Engineer: The target is a STAS/SEC14 domain-containing protein from Fulvivirga.

Target sequence: MNAEIETPITRLYAISNGTSLNFDPSGPYLIASWLGFAMSEEFRSFLDKSIGLIEEKVKEHGKLGWISDFREGKAVLDEDVQWATENWNSRASEAGLQYNALIIPENLFLGLAANDYKETTEQVEGIVVKRFKDIESARVWLSEVLNN

Starting minibinder: SEESEEELSGMSVRELRRRASSLLRELADGGAGDDDSSFRFARRKFSELDDDEEDRDAYIFIIRVLLRERAKRQ

This is the structural model for those sequences.
Amino acid sequence: MNAEIETPITRLYAISNGTSLNFDPSGPYLIASWLGFAMSEEFRSFLDKSIGLIEEKVKEHGKLGWISDFREGKAVLDEDVQWATENWNSRASEAGLQYNALIIPENLFLGLAANDYKETTEQVEGIVVKRFKDIESARVWLSEVLNN
Amino acid sequence: SEESEEELSGMSVRELRRRASSLLRELADGGAGDDDSSFRFARRKFSELDDDEEDRDAYIFIIRVLLRERAKRQ
Repeated sequence: MNAEIETPITRLYAISNGTSLNFDPSGPYLIASWLGFAMSEEFRSFLDKSIGLIEEKVKEHGKLGWISDFREGKAVLDEDVQWATENWNSRASEAGLQYNALIIPENLFLGLAANDYKETTEQVEGIVVKRFKDIESARVWLSEVLNN
Repeated sequence: SEESEEELSGMSVRELRRRASSLLRELADGGAGDDDSSFRFARRKFSELDDDEEDRDAYIFIIRVLLRERAKRQ
């Protein structure tokens, strides 16, 4: 009987600025914990590497959510947001990802296109994307959509 | 003319701020404006910063973005 034991979140990989991809089996979901700044090559390479892991986790668990946690992030360039939207989202969707919860603090929208992050829910290249102020709200939403 | 990561990490925050400001002026003189999203981002972000050591990584990032944009325009 293991009802009181929480399965720990595991780090899958990180880049030099500390930005990391983590796996939480309670969702299940992958958590991209964004720190500071990344030039396009670093940002895109980080997301490119995630595709194989998405495919693996979807195959292993049958369902998978994604949390983009920008609470400690400082900026993402508009061209990298556009690339993620047009390129990464499509590949992530083909790998089996359907839901992306964005945790964006109010002050971060100054480093990203502000209007793009005021929307509550939208469909982007096969991914349903929704914005949240905190991780608890994101977890609740992912629980709802992954178990529907 | 392009500073490496090692060269930038060796500069003081004040030197980094001056370099970022110089690059912003150079690109503006060369015609960069609101239609260039990376230039617009760098200019806006620069205006939010001070001579605080906490801002070091932001200045380095701004400089790298501006150097990339300068290279594209040449």

All structures and outcomes here are model predictions, untested by experiment.

What happens with binder replacements F to I at position 41, D to Q at 57, R to G at 64 and K to L at 72?

Analyst: Predicted affinity is far lower, with no reliable binding pose. Originally, binder F41 rests on target A75 and L77, D57 meets target F37 and K74, and R64 lies against target M39. Glycine may also loosen the binder's helix 4, but the causes cannot be separated.

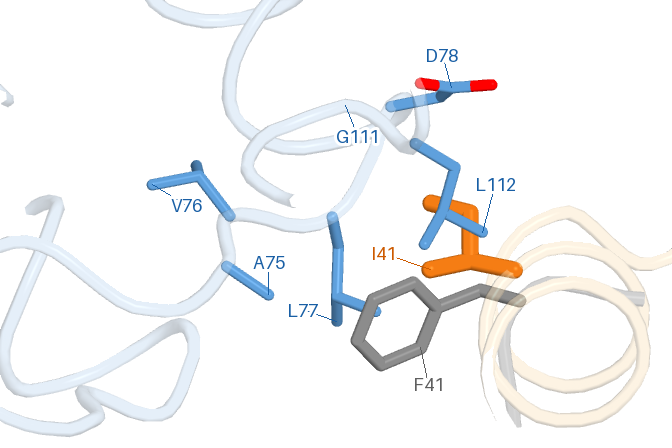
F to I at position 41 near target A75 and L77, with the old side chain gray, the new orange and target residues blue. The close-ups each come from a single predicted structure, whose polar contacts are dashed; only those that persist from model to model count as bonds in the text.

Engineer: And R to K at position 40, F to Y at 41, V to F at 65 and R to K at 68?

Analyst: Again, much lower predicted affinity. Binder R40 and R68 form salt bridges with target D78 and E79, and lysine keeps the charge but changes the geometry. Phenylalanine may crowd target M39 and L77, where binder V65 fits, though no dependable pose confirms this.

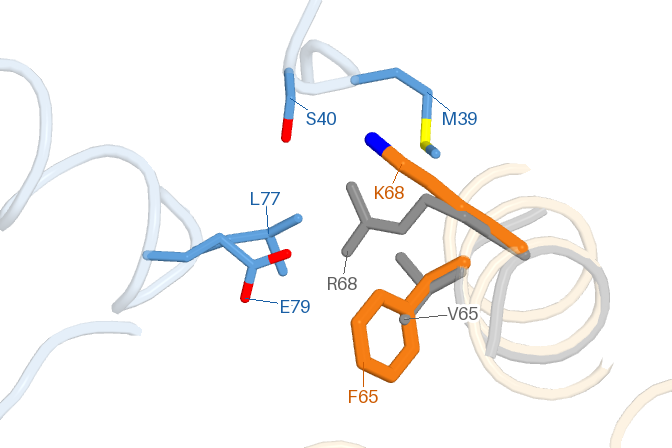
R to K at position 68 and V to F at 65, overlaid on the earlier pose, near target M39, L77 and E79.

Engineer: What about F to I at position 61, R to H at 64, V to W at 65 and R to Q at 68?

Analyst: Predicted affinity falls sharply. All four sit on helix 4, where binder F61 spans target F37, A38, M39 and L77. Losing that ring while enlarging position 65 plausibly spoils the fit to this hydrophobic patch.

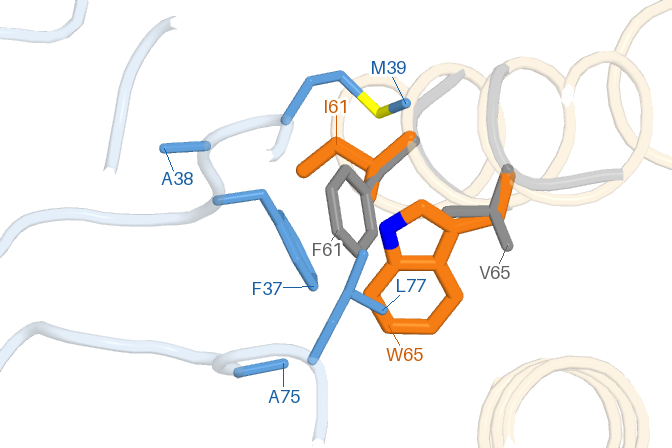
F to I at position 61 and V to W at 65, overlaid on the earlier pose, near target F37, M39 and L77.

Engineer: On helix 3, S to K at position 38, F to L at 41, R to Q at 44 and E to D at 48?

Analyst: This variant has far lower predicted affinity and cannot be placed reliably. Binder S38 originally hydrogen-bonds to target E79, while R44 and E48 only graze target L110. Disturbing that bond or the packing at binder position 41 could contribute.

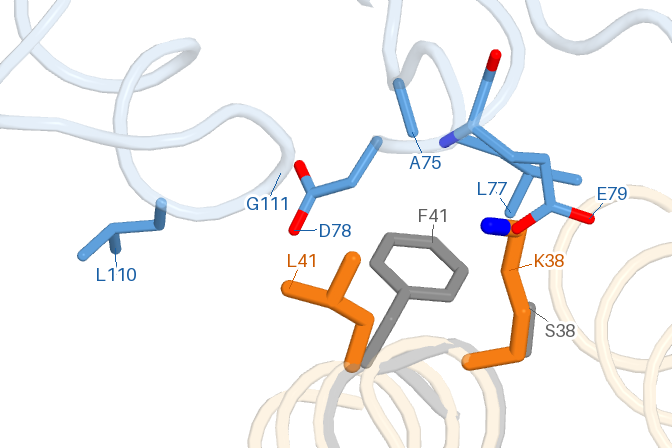
F to L at position 41 and S to K at 38, overlaid on the earlier pose, near target L77 and E79.

Engineer: G to Q at position 10 and D to G at 50?

Analyst: Predicted affinity is essentially unchanged. These positions, in helix 1 and a loop, make no lasting target contact before or after. The starting design remains the running best.

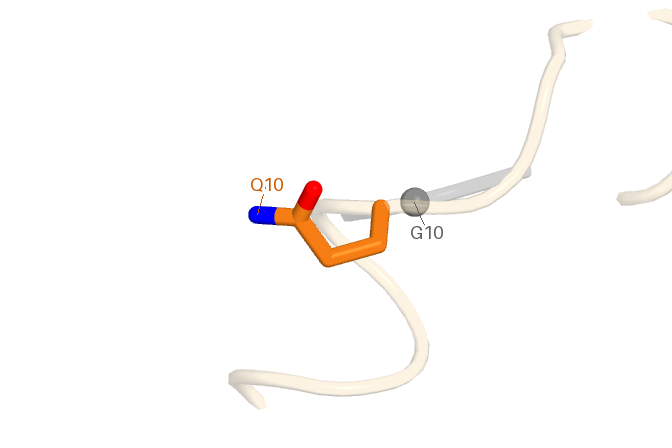
G to Q at position 10, with no target residue close enough to draw.

Engineer: E to Q at position 48 and E to I at 69?

Analyst: Predicted affinity is lower, and the pose is uncertain. Binder E69 sits near target E79, so removing its charge might ease repulsion, and binder E48 hardly reaches the target. The contacts don't explain this loss.

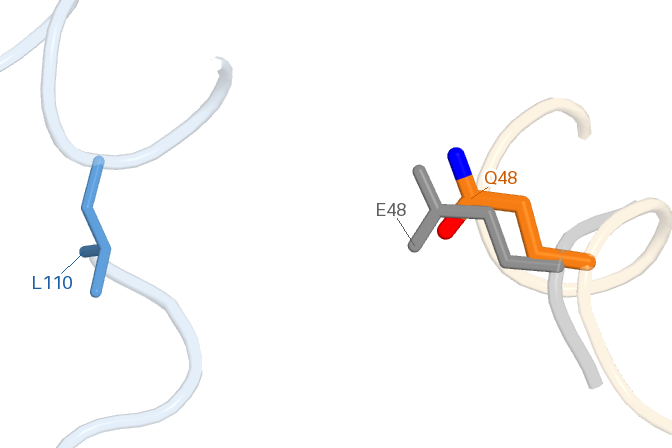
E to Q at position 48 beside target L110.

Engineer: How about S to M at position 37, E to G at 54, R to Y at 64 and R to Q at 68?

Analyst: It gives much lower predicted affinity. Binder S37 and E54 are peripheral, but both arginines lie against target M39, and R68 also bonds to target S40 and E79. Removing two positive charges beside an acidic surface may be costly, though neither is isolated.

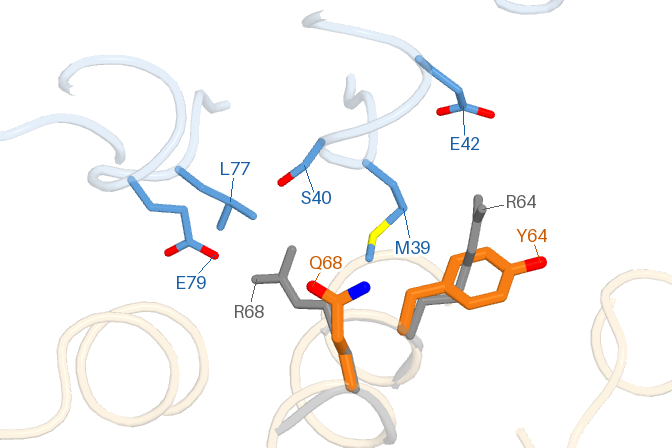
R to Q at position 68 and R to Y at 64, overlaid on the earlier pose, near target M39, E42 and E79.

Engineer: S to Q at position 37, A to I at 58, F to V at 61 and R to K at 68?

Analyst: Predicted affinity drops steeply. Binder A58 and F61 both touch target F37. Isoleucine may be too bulky for the alanine's place, and valine too short to cover the patch beneath the ring.

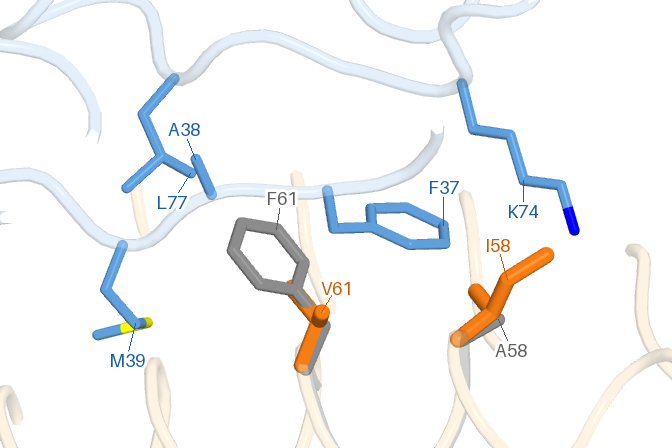
F to V at position 61 and A to I at 58, overlaid on the earlier pose, near target F37 and M39.

Engineer: S to L at position 38, E to D at 48, E to Y at 54 and E to L at 69?

Analyst: Far lower predicted affinity, without a trustworthy pose. Binder S38 and E69 both neighbor target E79. Leucines there might leave its carboxylate in oily surroundings, deprived of the serine's hydrogen bond.

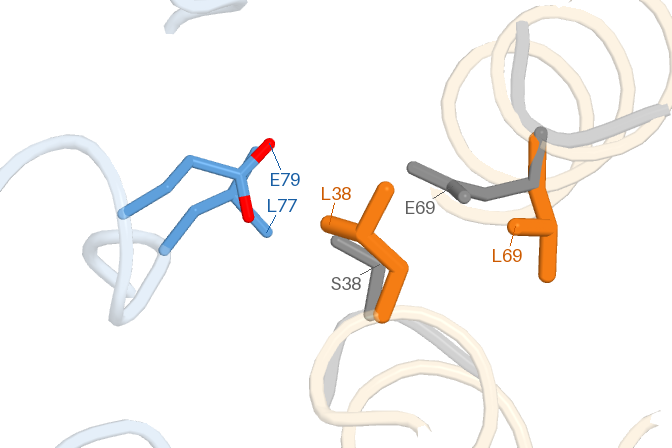
S to L at position 38 and E to L at 69, overlaid on the earlier pose, near target L77 and E79.

Engineer: K to L at position 45 and R to L at 73?

Analyst: Predicted affinity is higher, and both replacements enter the running best. Binder L45 keeps the lysine's contact with target F37 and adds target F109. Binder R44 and E48 also settle against F109, although F61 loses target A38. Position 73 has no lasting contact either way, so the likelier cause is leucine suiting two aromatic neighbors.

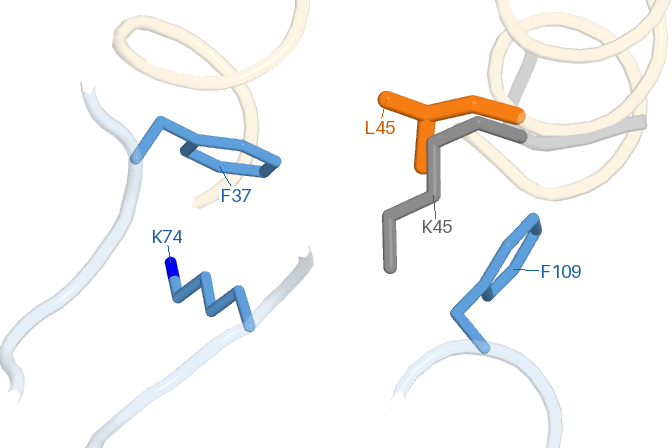
K to L at position 45 near target F37, K74 and F109.

Engineer: From there, A to H at position 28, A to V at 32, Y to L at 59 and R to Q at 68?

Analyst: Predicted affinity holds about level, so the running best stays. Only position 68 steadily contacts the target. Glutamine keeps the packing against target M39 but loses the bonds to S40 and E79, suggesting that these are dispensable here.

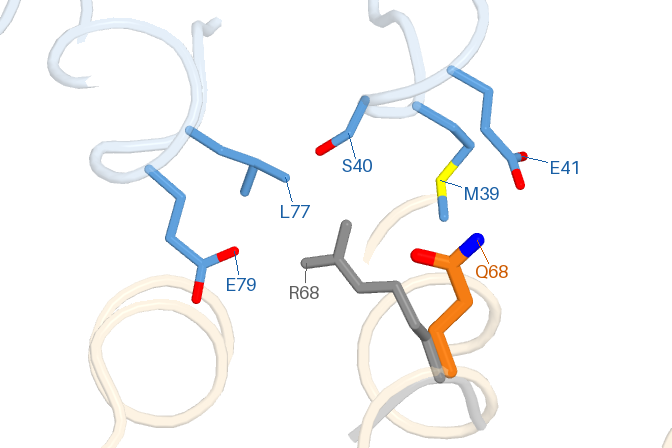
R to Q at position 68 near target M39, S40 and E79.

Engineer: R to K at position 44, F to L at 61, R to V at 68 and E to R at 69?

Analyst: Predicted affinity is much lower. In the running best, binder R44 leans on target F109, and F61 covers target F37, M39 and L77. Leucine is hydrophobic but may be a poor substitute for a broad, flat ring; the other replacements could also contribute.

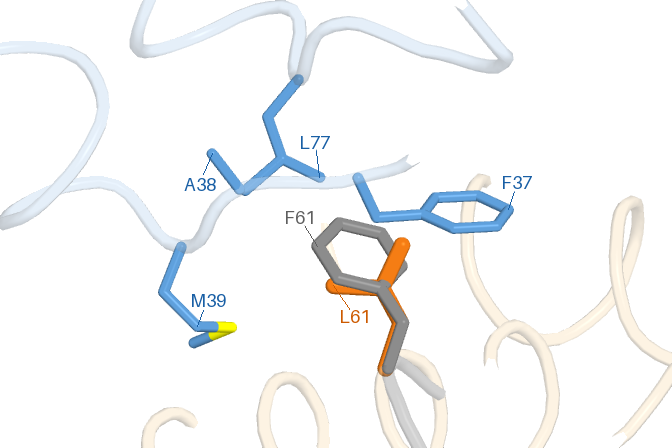
F to L at position 61, overlaid on the earlier pose, near target F37, M39 and L77.

Engineer: G to Q at position 10 with V to A at 65?

Analyst: That pair sends predicted affinity far lower. Binder V65 touches target M39 and L77. Since the position 10 replacement also appears in a neutral variant, lost packing at 65 is the likelier cause in this design.

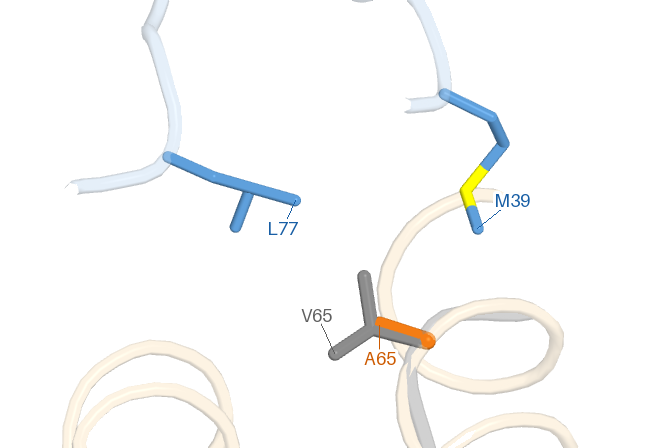
V to A at position 65, overlaid on the earlier pose, near target M39 and L77.

Engineer: F to I at position 41, L to Y at 45, D to I at 57 and R to K at 68?

Analyst: Predicted affinity falls a long way, and no clear pose emerges. Binder F41 and L45 share target F109, while L45 and D57 share target F37. Reshaping all three may disrupt packing around both rings.

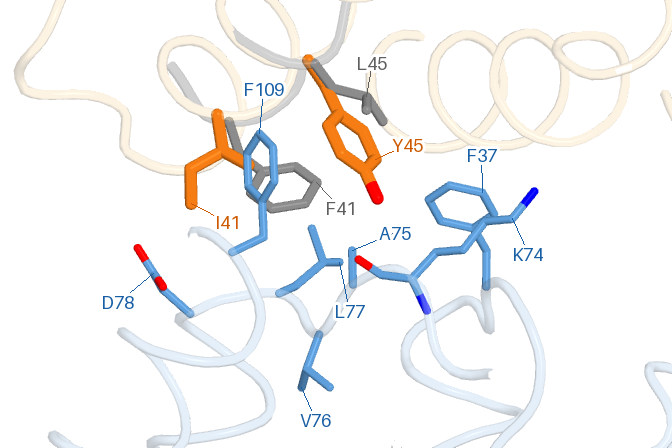
F to I at position 41 and L to Y at 45, overlaid on the earlier pose, near target F37, L77 and F109.

Engineer: E to K at position 5, S to E at 9, F to L at 41 and R to Q at 68?

Analyst: This has higher predicted affinity, and all four carry forward. Binder K5, on helix 1, gains a salt bridge to target E42, a plausible benefit of reversing the charge, while binder E9 makes no steady contact. Binder L41 keeps target L77 and F109 but loses A75, Q68 keeps only target M39, and binder S37 now rests on target D78. Leucine at 41 is thus tolerated here, despite appearing in an earlier losing variant.

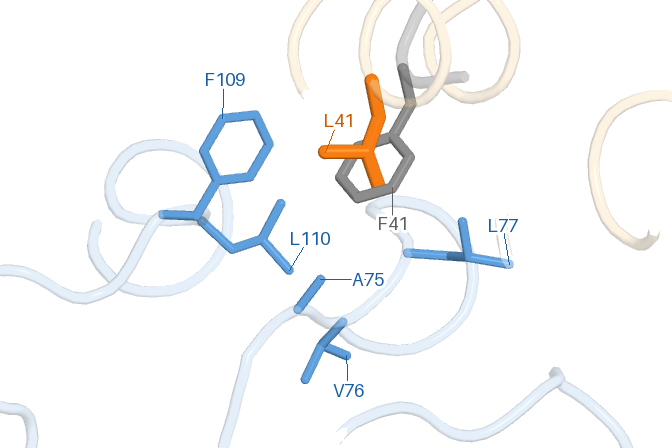
F to L at position 41 near target A75, L77 and F109.

Engineer: R to F at position 64 and E to Y at 69?

Analyst: Predicted affinity comes out lower. Binder F64 still meets target M39 but cannot make the arginine's salt bridge to target E42, and Y69 finds no steady partner. Binder L41 loses target F109, and V65 loses target M39. These losses seem to outweigh reduced repulsion at target E79 and a new hydrogen bond from binder Q68 to target S40.

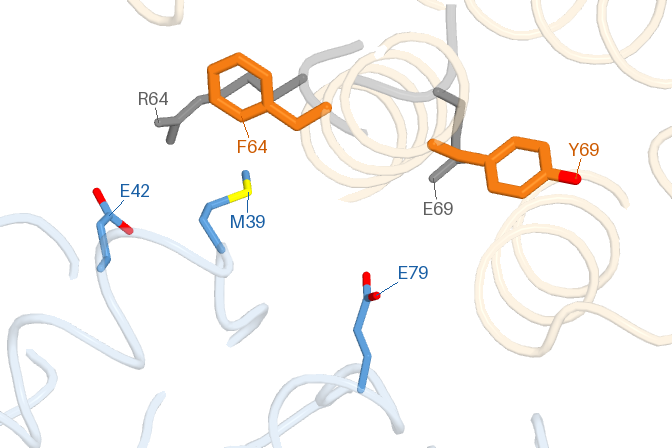
R to F at position 64 and E to Y at 69 near target M39, E42 and E79.

Engineer: E to R at position 48, D to N at 57, A to I at 58 and R to S at 64?

Analyst: The result is far lower predicted affinity. Binder E48 lies on target F109, and D57 and A58 on target F37, where isoleucine may clash. Serine at 64 also lacks the reach and charge that engage target M39 and E42. Without a reliable pose, these remain possibilities.

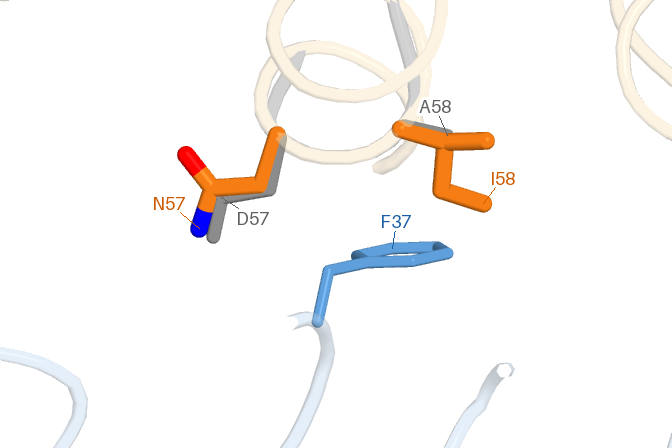
D to N at position 57 and A to I at 58, overlaid on the earlier pose, beside target F37.

Engineer: S to T at position 38, F to Y at 39, D to E at 51 and V to A at 65?

Analyst: Predicted affinity is higher, making this the running best. Binder A65 keeps target M39 but loses L77, T38 gives up the hydrogen bond to target E79, and binder Y39 and E51 have no steady contacts. Meanwhile, binder F61 regains target A38, and Q68 hydrogen-bonds to target S40 and E79. Alanine may let helix 4 settle closer now that the binder has L41 and Q68. Its earlier appearance in a large loss suggests that context matters.

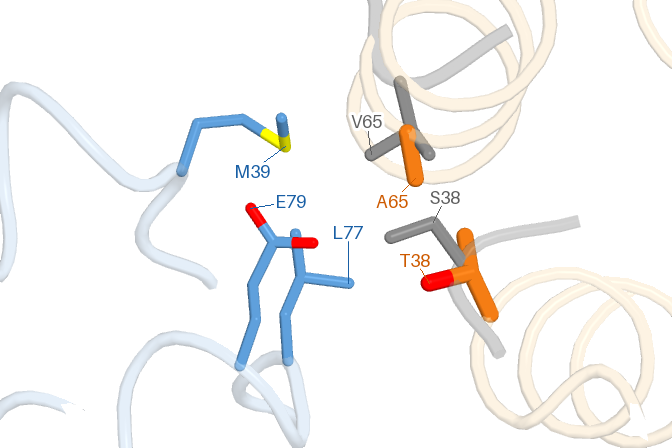
V to A at position 65 and S to T at 38 near target M39, L77 and E79.

Engineer: S to L at position 37, R to M at 40, F to L at 61 and A to V at 65?

Analyst: Predicted affinity is far lower. Binder S37 and R40 only brush the target, whereas F61 reaches target F37, A38, M39, A75, V76 and L77. Losing that ring is the leading suspect, though valine at 65 may also upset the fit against target M39.

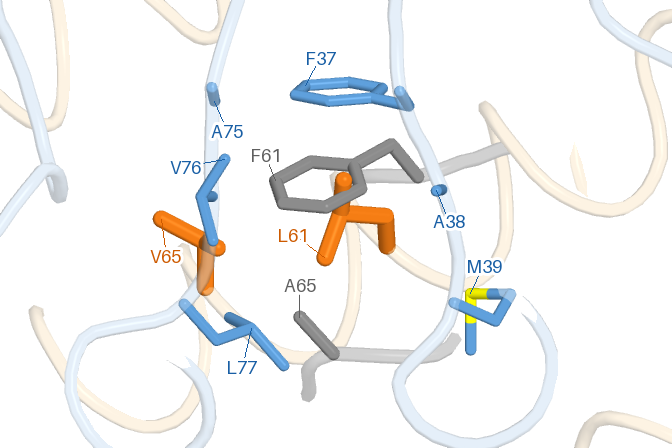
F to L at position 61 and A to V at 65 near target F37, M39 and L77.

Engineer: Which design is best overall?

Analyst: The one that adds T38, Y39, E51 and A65 to the binder's earlier K5, E9, L41, L45, Q68 and L73. Its predicted affinity is far higher than the start's, and its interface is modelled with confidence.

Final sequence: SEESKEELEGMSVRELRRRASSLLRELADGGAGDDDSTYRLARRLFSELDEDEEDRDAYIFIIRALLQERAKLQ

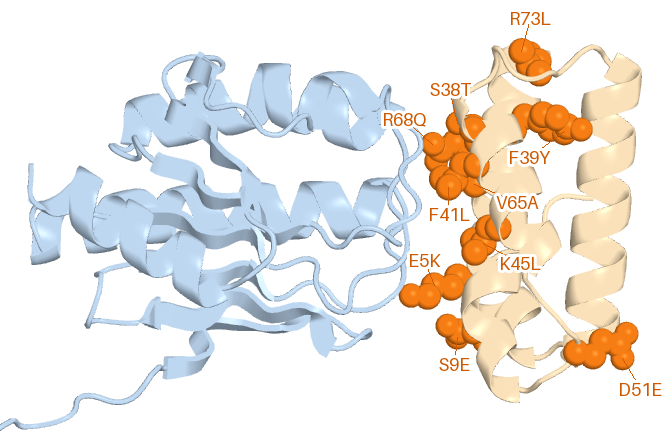
The final complex, with the target pale blue, the binder pale orange and side chains that differ from the start as orange spheres.

Engineer: What does this target want from a binder?

Analyst: The predictions favor a hydrophobic center on helices 3 and 4. Binder F61 covers the target patch around F37, M39 and L77. Leucine at 45 joins target F37 and F109, with binder L41, R44 and E48 also against F109. Small residues suit binder position 58, which shares target F37 with D57, and position 65, where the choice of alanine or valine appears to depend on its neighbors.

Around that center, they favor partners for the target's acids: positive side chains at binder positions 5 and 64 for target E42, lysine at 72 for target E79, and a hydrogen-bonding glutamine at 68 for target S40 and E79.

They disfavor variants with an aliphatic residue at 61, isoleucine at 41 or 58, an aromatic residue at 65, or no arginine at 64. Every variant replacing binder E69 also fares worse, despite its apparent charge clash. These replacements all come in combinations, so each preference is an inference.